Designing a minibinder against the toxin RelE

The target is the addiction module toxin RelE from Selenomonadaceae, possibly a single domain of it: MISFPLFTELEAKRDTINAKFHRETEPQLIERFQQFGFVPRDGEDPHYMSLKEKSTGNLYLLTCSAYEITIMFEHIRTGEAIKICEISNFALSAHTIMNIVIASIDSWLQYGVVYDYRKAQNFEDYLMK

The starting binder has 63 residues: MTFRSVEEFLDEVDRQLEIAKERGADRHALALVKGALRRRASRTDDLAELARSLERGLEVLSQ

Structure prediction before any mutation:
Amino acid sequence: MISFPLFTELEAKRDTINAKFHRETEPQLIERFQQFGFVPRDGEDPHYMSLKEKSTGNLYLLTCSAYEITIMFEHIRTGEAIKICEISNFALSAHTIMNIVIASIDSWLQYGVVYDYRKAQNFEDYLMK
Amino acid sequence: MTFRSVEEFLDEVDRQLEIAKERGADRHALALVKGALRRRASRTDDLAELARSLERGLEVLSQ
């Protein structure tokens, strides 16, 4: 016989995944983000980082929150902002997340498009068949 | 096509995708192909597999 879960059981499962991410995965990512060129925006808190495009002054603003990692592109002259990356699946490995971050920034830099990493998994499987 | 290193493969990916872009390939497809190939190259040393994957990616971009 199947019983349906309580909402609090689903909530606890999500909290367990997120706690593991913040304990184990996030420190690796912060190190790799800094190696890539991100620096903390305000003092030394690495959960809020920026990367400046040298030729234009445009910014990539990275935020690591309790529930997601986001990257906003900000056009320095106009202040226009676009979300180019959002990762809320904290079960992903640091390696996978770093690849998504790089692909998101590169897609925006080279092609002016927002990279859809959820579509990319199916597409990757196709390329490997 | 054959590659002697992952670095050589990634250089070829950049070159071929620039050619496809110049031919008017869909920009969303360009982003997906590039992301997939880069991700695979970071996870394997199988150069023959990488070469086949690039060929498939170029087929997609030629549509």
């Amino acid at each position: 016989m199947i019983s349906f879960p309580l909402f609090t059981e689903l909530e606890a499962k999500r909290d367990t995944i997120n706690a593991k991410f913040h304990r184990e995965t996030e420190p690796q990512l912060i190190e790799r983000f800094q190696q890539f060129g991100f620096v903390p925006r305000d003092g030394e808190d690495p959960h809020y980082m920026s990367l400046k495009e040298k030729s234009t002054g445009n910014l990539y603003l990275l935020t690591c929150s309790a529930y997601e990692i986001t990257i906003m592109f900000e056009h320095i002259r106009t202040g226009e902002a676009i979300k180019i990356c959002e990762i809320s699946n904290f079960a992903l490995s640091a390696h996978t997340i770093m690849n998504i971050v790089i692909a998101s920034i590169d897609s925006w830099l080279q092609y002016g498009v927002v990279y859809d990493y959820r579509k990319a998994q199916n597409f990757e499987d196709y390329l490997m068949k | 096509m054959t590659f002697r290193s992952v670095e050589e493969f990634l250089d070829e990916v950049d070159r071929q995708l620039e050619i496809a872009k110049e031919r008017g390939a869909d920009r969303h497809a360009l982003a997906l192909v590039k992301g997939a190939l880069r991700r695979r190259a970071s996870r394997t040393d199988d150069l023959a597999e990488l070469a086949r994957s690039l060929e498939r990616g170029l087929e997609v971009l030629s549509q």

All structures and binding effects described here are computed predictions, and none has been measured.

The site is mostly helical, with two hydrophobic patches: target Tyr111 and Val113, and target Phe123, Leu127 and Met128. The target's acidic Asp106 and Glu124 offer charged partners. The binder engages mainly through helix 2, supported by helices 1 and 3. Each trial modifies the parent, meaning the best design so far.

Trial 1. What do Leu37Ala and Arg39Tyr, both in binder helix 2, do to binding?

Result: The variant is predicted to bind far worse, and no reliable complex emerges. In the parent, Leu37 rests against target Leu127 and Arg39 forms a salt bridge with target Glu124. Alanine has less reach and tyrosine has no positive charge, so either replacement could be responsible.

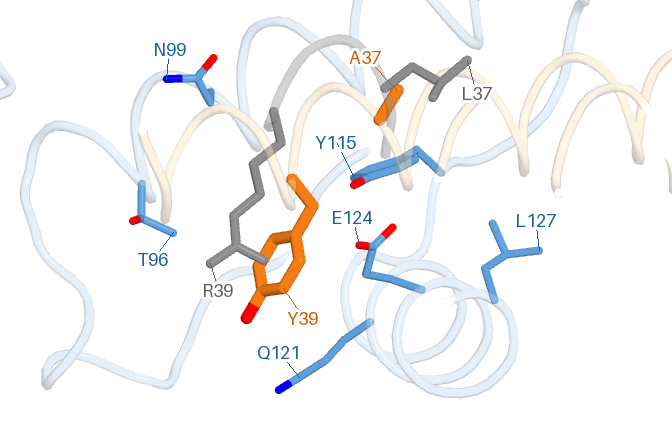
Arg39Tyr and Leu37Ala near target Glu124 and Leu127, with old side chains gray, new ones orange and target residues blue. In every panel, a dashed line is a polar contact in that particular model; a bond that most other predictions lack is treated as absent in the text.

Trial 2. How does the binder fare with Leu30Arg and Arg40Glu in helix 2?

Result: It scores far below the parent, and its placement is uncertain. Leu30 normally meets target Tyr111, and Arg40 meets target Met128. The replacements may put a charge into a hydrophobic contact and an acid near target Glu124.

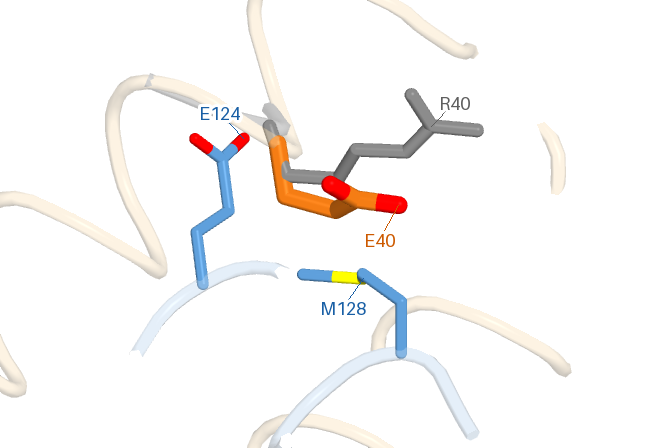
Arg40Glu, overlaid on the parent's pose, with target Glu124 and Met128.

Trial 3. What follows from Arg27Ala, Val33Phe and Lys34Glu in binder helix 2?

Result: Predicted affinity is lower. Glu34 hydrogen-bonds to target Tyr111 but gives up lysine's salt bridge to target Asp106. Ala27 and Phe33 only graze target Tyr111 and Phe123, respectively, where their predecessors pack. Binder Lys21 and Ser42 also lose hydrogen bonds, and new packing by Ala31 and Ala36 apparently cannot compensate.

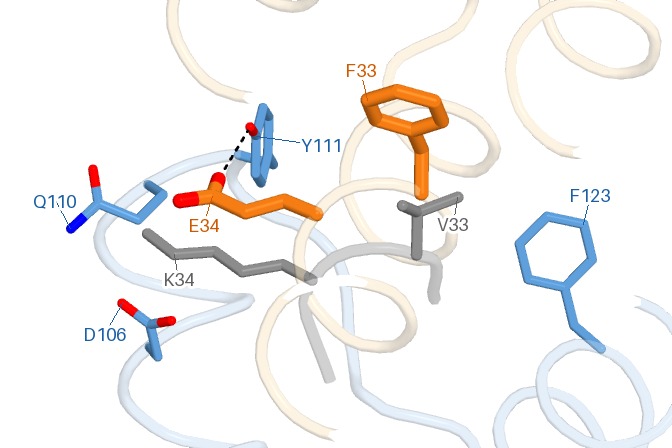
Lys34Glu and Val33Phe with target Asp106, Gln110, Tyr111 and Phe123.

Trial 4. Do Val33Ile and Arg40Lys in binder helix 2 change the prediction?

Result: The variant scores about level with the parent, which is retained. Ile33 still packs against target Phe123, and Lys40 against target Met128. Keeping a branched aliphatic group at one position and a long basic chain at the other seems to preserve the fit.

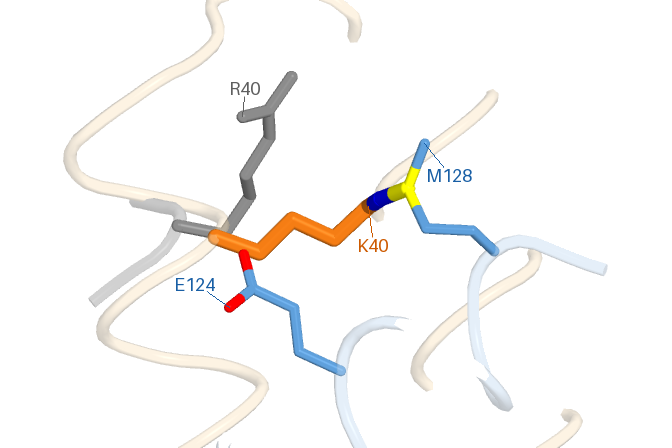
Arg40Lys beside target Glu124 and Met128.

Trial 5. What about Leu17Met in binder helix 1 with Glu49Asp in helix 3?

Result: Predicted affinity is essentially unchanged, and neither is kept. Before and after, position 17 only brushes target Tyr111 and position 49 target Met128, so these mild replacements probably have little to disturb.

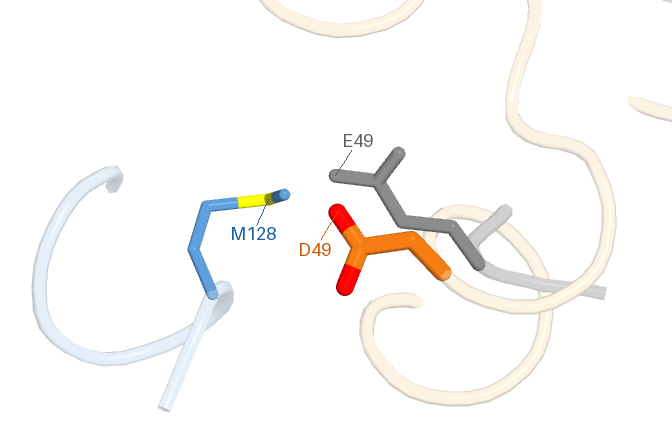
Glu49Asp beside target Met128.

Trial 6. How do His28Ala, Val33Trp and Ser42Tyr in binder helix 2 affect binding?

Result: This design is predicted to bind much worse and has no dependable pose. The parent's His28 and Val33 lie against target Val113 and Phe123, while Ser42 hydrogen-bonds to target His95 and Asn99. Removing one ring may cost packing, and adding two large ones may crowd the interface.

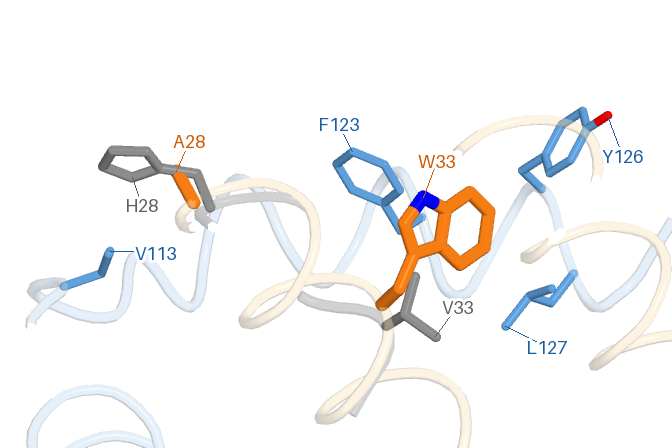
Val33Trp and His28Ala with target Val113, Phe123, Tyr126 and Leu127.

Trial 7. What happens with Arg27Thr, Ala31Trp and Arg38Lys in binder helix 2?

Result: Predicted affinity is far lower, with the binding geometry unresolved. In the parent, Arg27 leans on target Tyr111, and Arg38 has no lasting partner. Ala31 sits close to target Ser107, Tyr111, Val113 and Tyr115, where tryptophan may not fit, though its effect is not isolated.

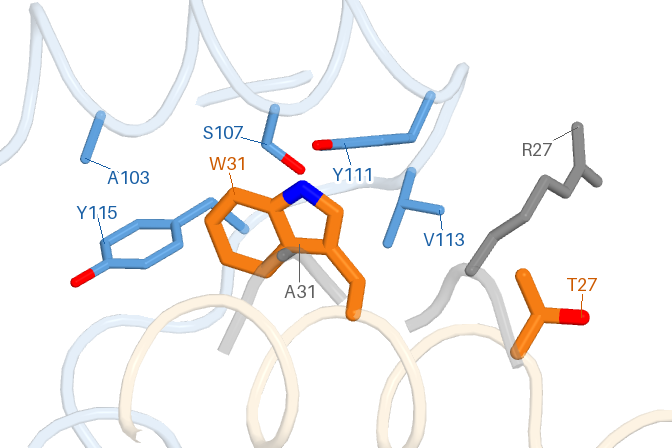
Ala31Trp and Arg27Thr with target Ser107, Tyr111, Val113 and Tyr115.

Trial 8. Where do Arg27Glu, Ala31Asp and Val33Ser in helix 2 leave the binder?

Result: It scores far below the parent and cannot be placed with confidence. Two acids would face the target's Tyr111 patch, and serine would replace valine against target Phe123. Shielding these polar groups from water is probably costly.

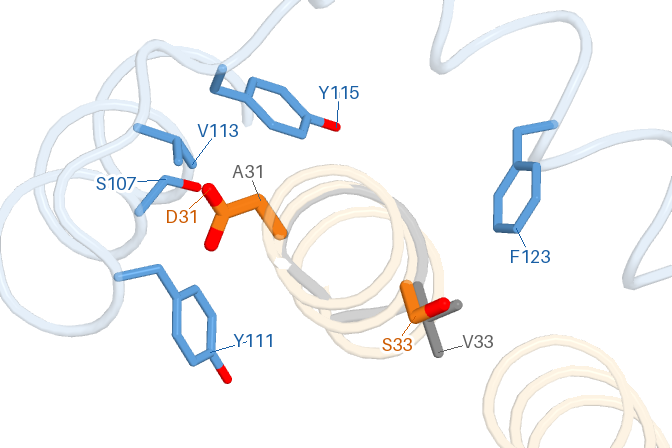
Ala31Asp and Val33Ser, overlaid on the parent's pose, with target Tyr111, Val113 and Phe123.

Trial 9. What is the effect of Val33Met and Gly35Ala in binder helix 2, plus Arg56Val in helix 3?

Result: The variant is predicted to bind far worse, without a trustworthy pose. The parent's Arg56 hydrogen-bonds to the backbone of target Tyr126 and Lys129, which a valine side chain cannot do. Methionine may also fit target Phe123 poorly, or the methyl added at 35 may crowd target Tyr115.

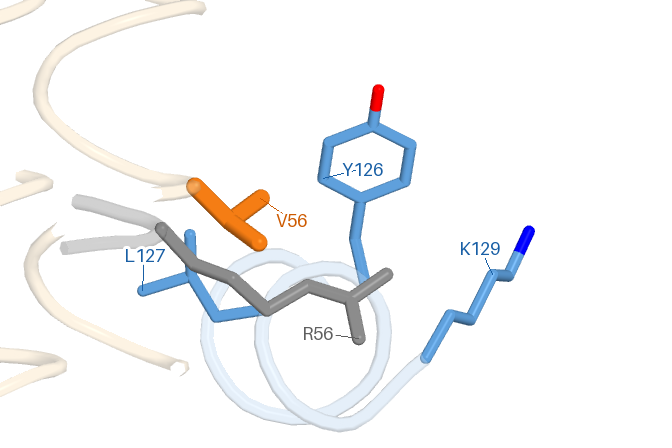
Arg56Val with target Tyr126, Leu127 and Lys129.

Trial 10. How does a binder with Ala29Leu in helix 2 and Ser53Ile in helix 3 compare?

Result: It is predicted to bind better and becomes the parent. Leu29 reaches target Phe123, whereas alanine has no steady contact. Ile53 trades serine's hydrogen bond to the target Leu127 backbone for packing against Leu127 and Met128. Binder Arg40 gains a salt bridge to target Glu124, while binder Leu37 loses its packing and Ser42 its hydrogen bonds. Fuller coverage of the hydrophobic patch plausibly explains the gain, but neither replacement can be credited alone.

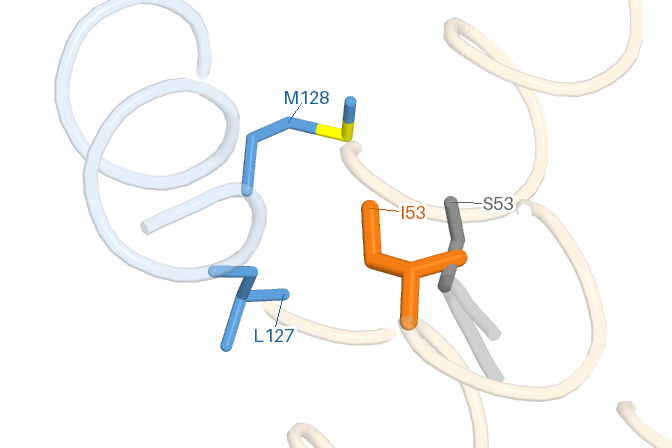
Ser53Ile beside target Leu127 and Met128.

Trial 11. What do Leu29Asn, Ala31Gly and Leu32Phe do in binder helix 2?

Result: Predicted affinity is much lower than the new parent's. Asn29 scarcely reaches target Phe123, and Gly31 loses a light contact with target Val113. Phe32 keeps target Ala120 and Phe123 but exchanges Lys119 for Tyr115. Binder Lys34 stops packing against target Tyr111, and binder Arg40 loses its salt bridge. Reduced hydrophobic contact and a helix loosened by glycine could both contribute.

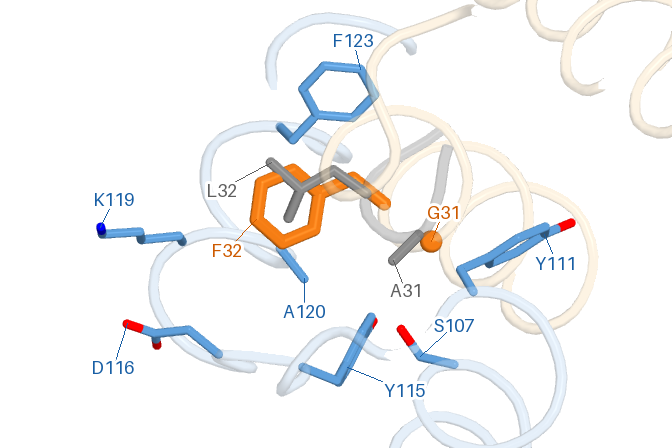
Leu32Phe and Ala31Gly with target Tyr111, Tyr115, Lys119, Ala120 and Phe123.

Trial 12. How does the binder respond to Leu32Phe, Val33Pro and Arg39Pro in helix 2?

Result: It scores far below the parent, with no convincing complex. Proline lacks the backbone NH used in helical hydrogen bonds, so two of them probably distort the helix that holds Leu32 and Val33 against target Phe123. Pro39 also cannot form arginine's salt bridge to target Glu124.

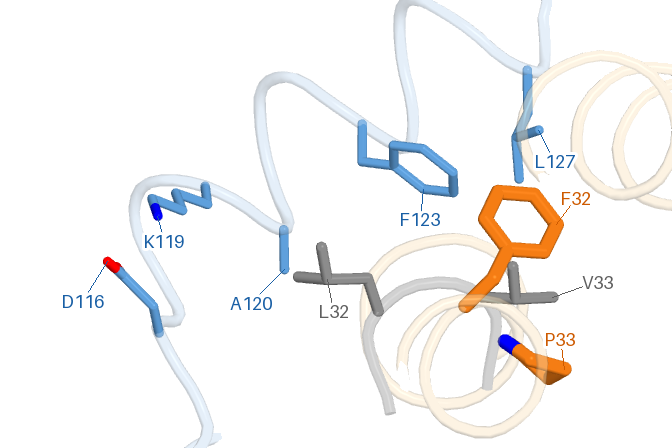
Leu32Phe and Val33Pro, overlaid on the parent's pose, with target Lys119, Ala120 and Phe123.

Trial 13. What comes of Gly35Ala and Ala36Gly in binder helix 2, with Arg56Ala in helix 3?

Result: The design is predicted to bind much worse, and its position is unclear. In the parent, Gly35 skims target Tyr115, Ala36 fits against target Phe123 and Glu124, and Arg56 meets target Leu127. Moving a methyl from 36 to 35 might open a gap at one spot and crowd another.

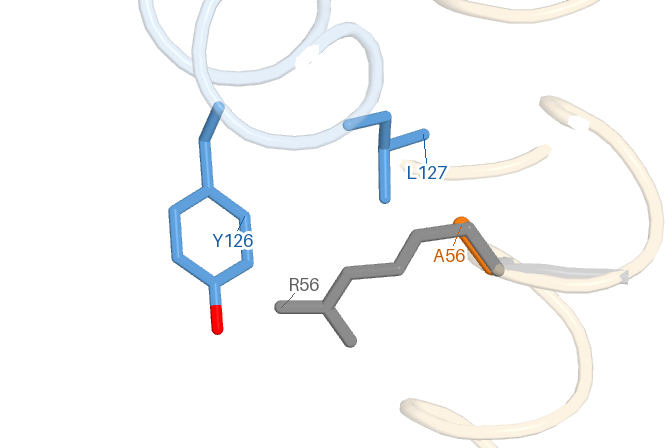
Arg56Ala, overlaid on the parent's pose, with target Tyr126 and Leu127.

Trial 14. Do Lys34Arg in binder helix 2 and Thr44Ser in the following loop make a difference?

Result: Predicted affinity stays about the same, and the parent stands. Arg34 preserves the salt bridge to target Asp106 and the contact with Tyr111, adding packing against Asp106 and Gln110 without evident benefit. Either basic residue seems to serve. Position 44 has no persistent contact in either design.

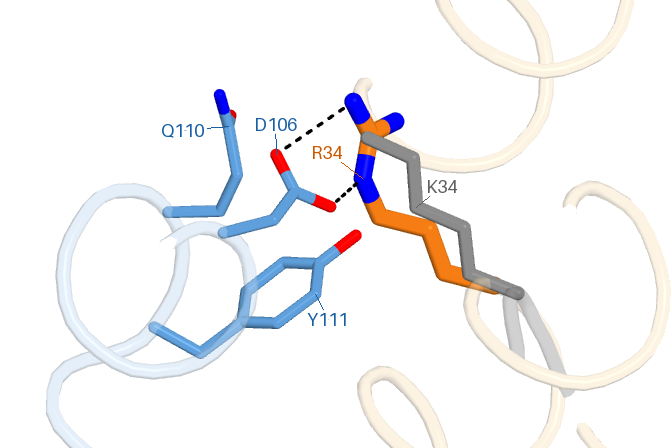
Lys34Arg with target Asp106, Gln110 and Tyr111.

Trial 15. What happens with Leu17Ile in binder helix 1 and Leu29Tyr in helix 2?

Result: The variant scores below the parent. Position 17 remains marginal to target Tyr111, while Tyr29 loses most of leucine's contact with target Phe123. Binder Lys21 also loses its hydrogen bond to the target Gln110 backbone. A rigid ring may suit position 29 less well, although Ile17 could share the blame.

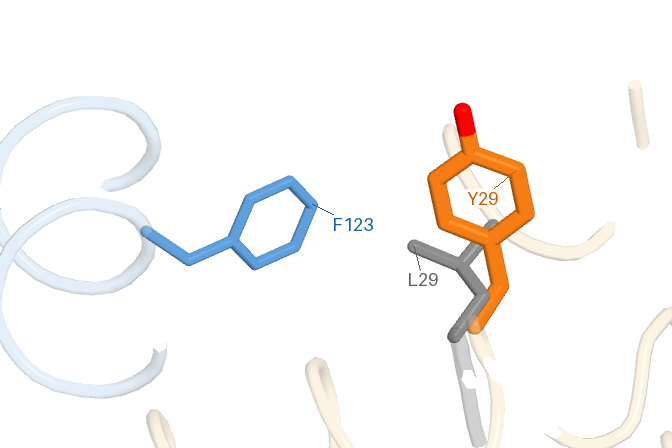
Leu29Tyr beside target Phe123.

Trial 16. How does the binder fare with Arg38Thr in helix 2, plus Arg56Ala and Val60Arg in helix 3?

Result: Predicted affinity is higher, and all three are kept. Position 38 still lacks a steady partner, Ala56 maintains packing against target Leu127, and Arg60, like valine, only grazes target Phe123 and Tyr126. Binder Arg27 gains a hydrogen bond to the target Gly112 backbone and binder Ala31 settles against target Val113, while Lys21, Arg27 and Leu32 of the binder lose some packing. These contacts do not clearly explain the gain. Arg56Ala is tolerated here, which suggests that the replacements at 35 or 36 drive the loss in trial 13.

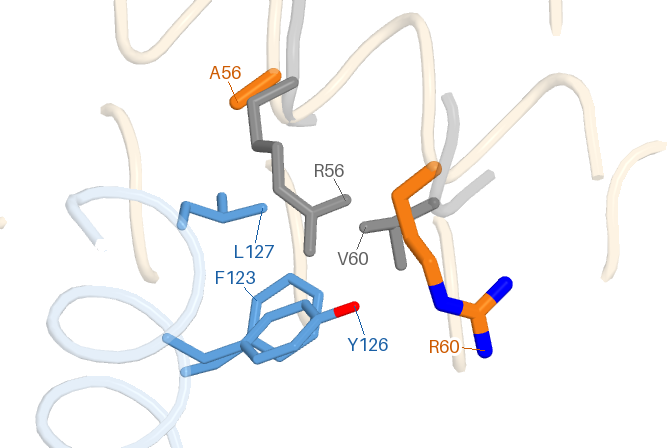
Arg56Ala and Val60Arg with target Phe123, Tyr126 and Leu127.

The best design comes from trial 16 and carries Ala29Leu, Arg38Thr, Ser53Ile, Arg56Ala and Val60Arg. It is predicted to bind far better than the start, with a confidently modelled interface.

Its sequence is: MTFRSVEEFLDEVDRQLEIAKERGADRHLLALVKGALTRRASRTDDLAELARILEAGLERLSQ

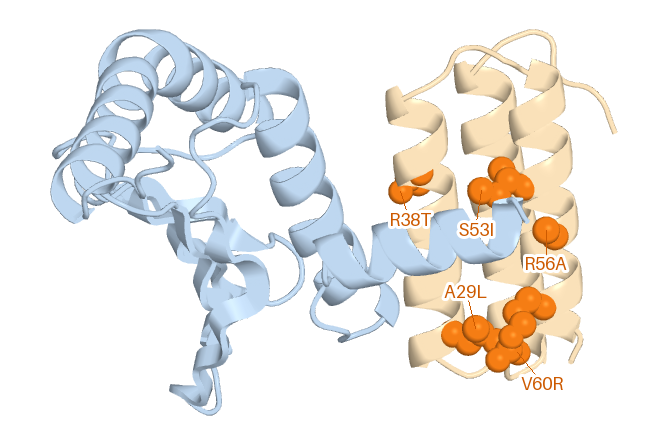
The final complex, with the target pale blue, the binder pale orange and side chains that differ from the start as orange spheres.

For this target, the predictions favor an intact helix 2 spanning both hydrophobic patches. Binder His28, Leu30 and a small Ala31 cover target Tyr111 and Val113, while binder Lys21 and Arg27 hydrogen-bond to the nearby target backbone. Aliphatic side chains at binder positions 32, 33 and 36 meet target Phe123, with valine or isoleucine acceptable at 33. Binder Leu29 and Ile53 are favored as a pair, although only Ile53, against target Leu127 and Met128, remains a clear contact in the final model. Positive charges complete the interface: lysine or arginine at binder 34 for target Asp106, and binder Arg39 and Arg40 for target Glu124.

The predictions disfavor variants with acids at binder 34 or 40, charged or polar replacements at 29, 30, 31 or 33, large rings at 29, 31 or 33, and new prolines or glycines in helix 2. Because every trial combines replacements, these preferences for single positions remain inferences.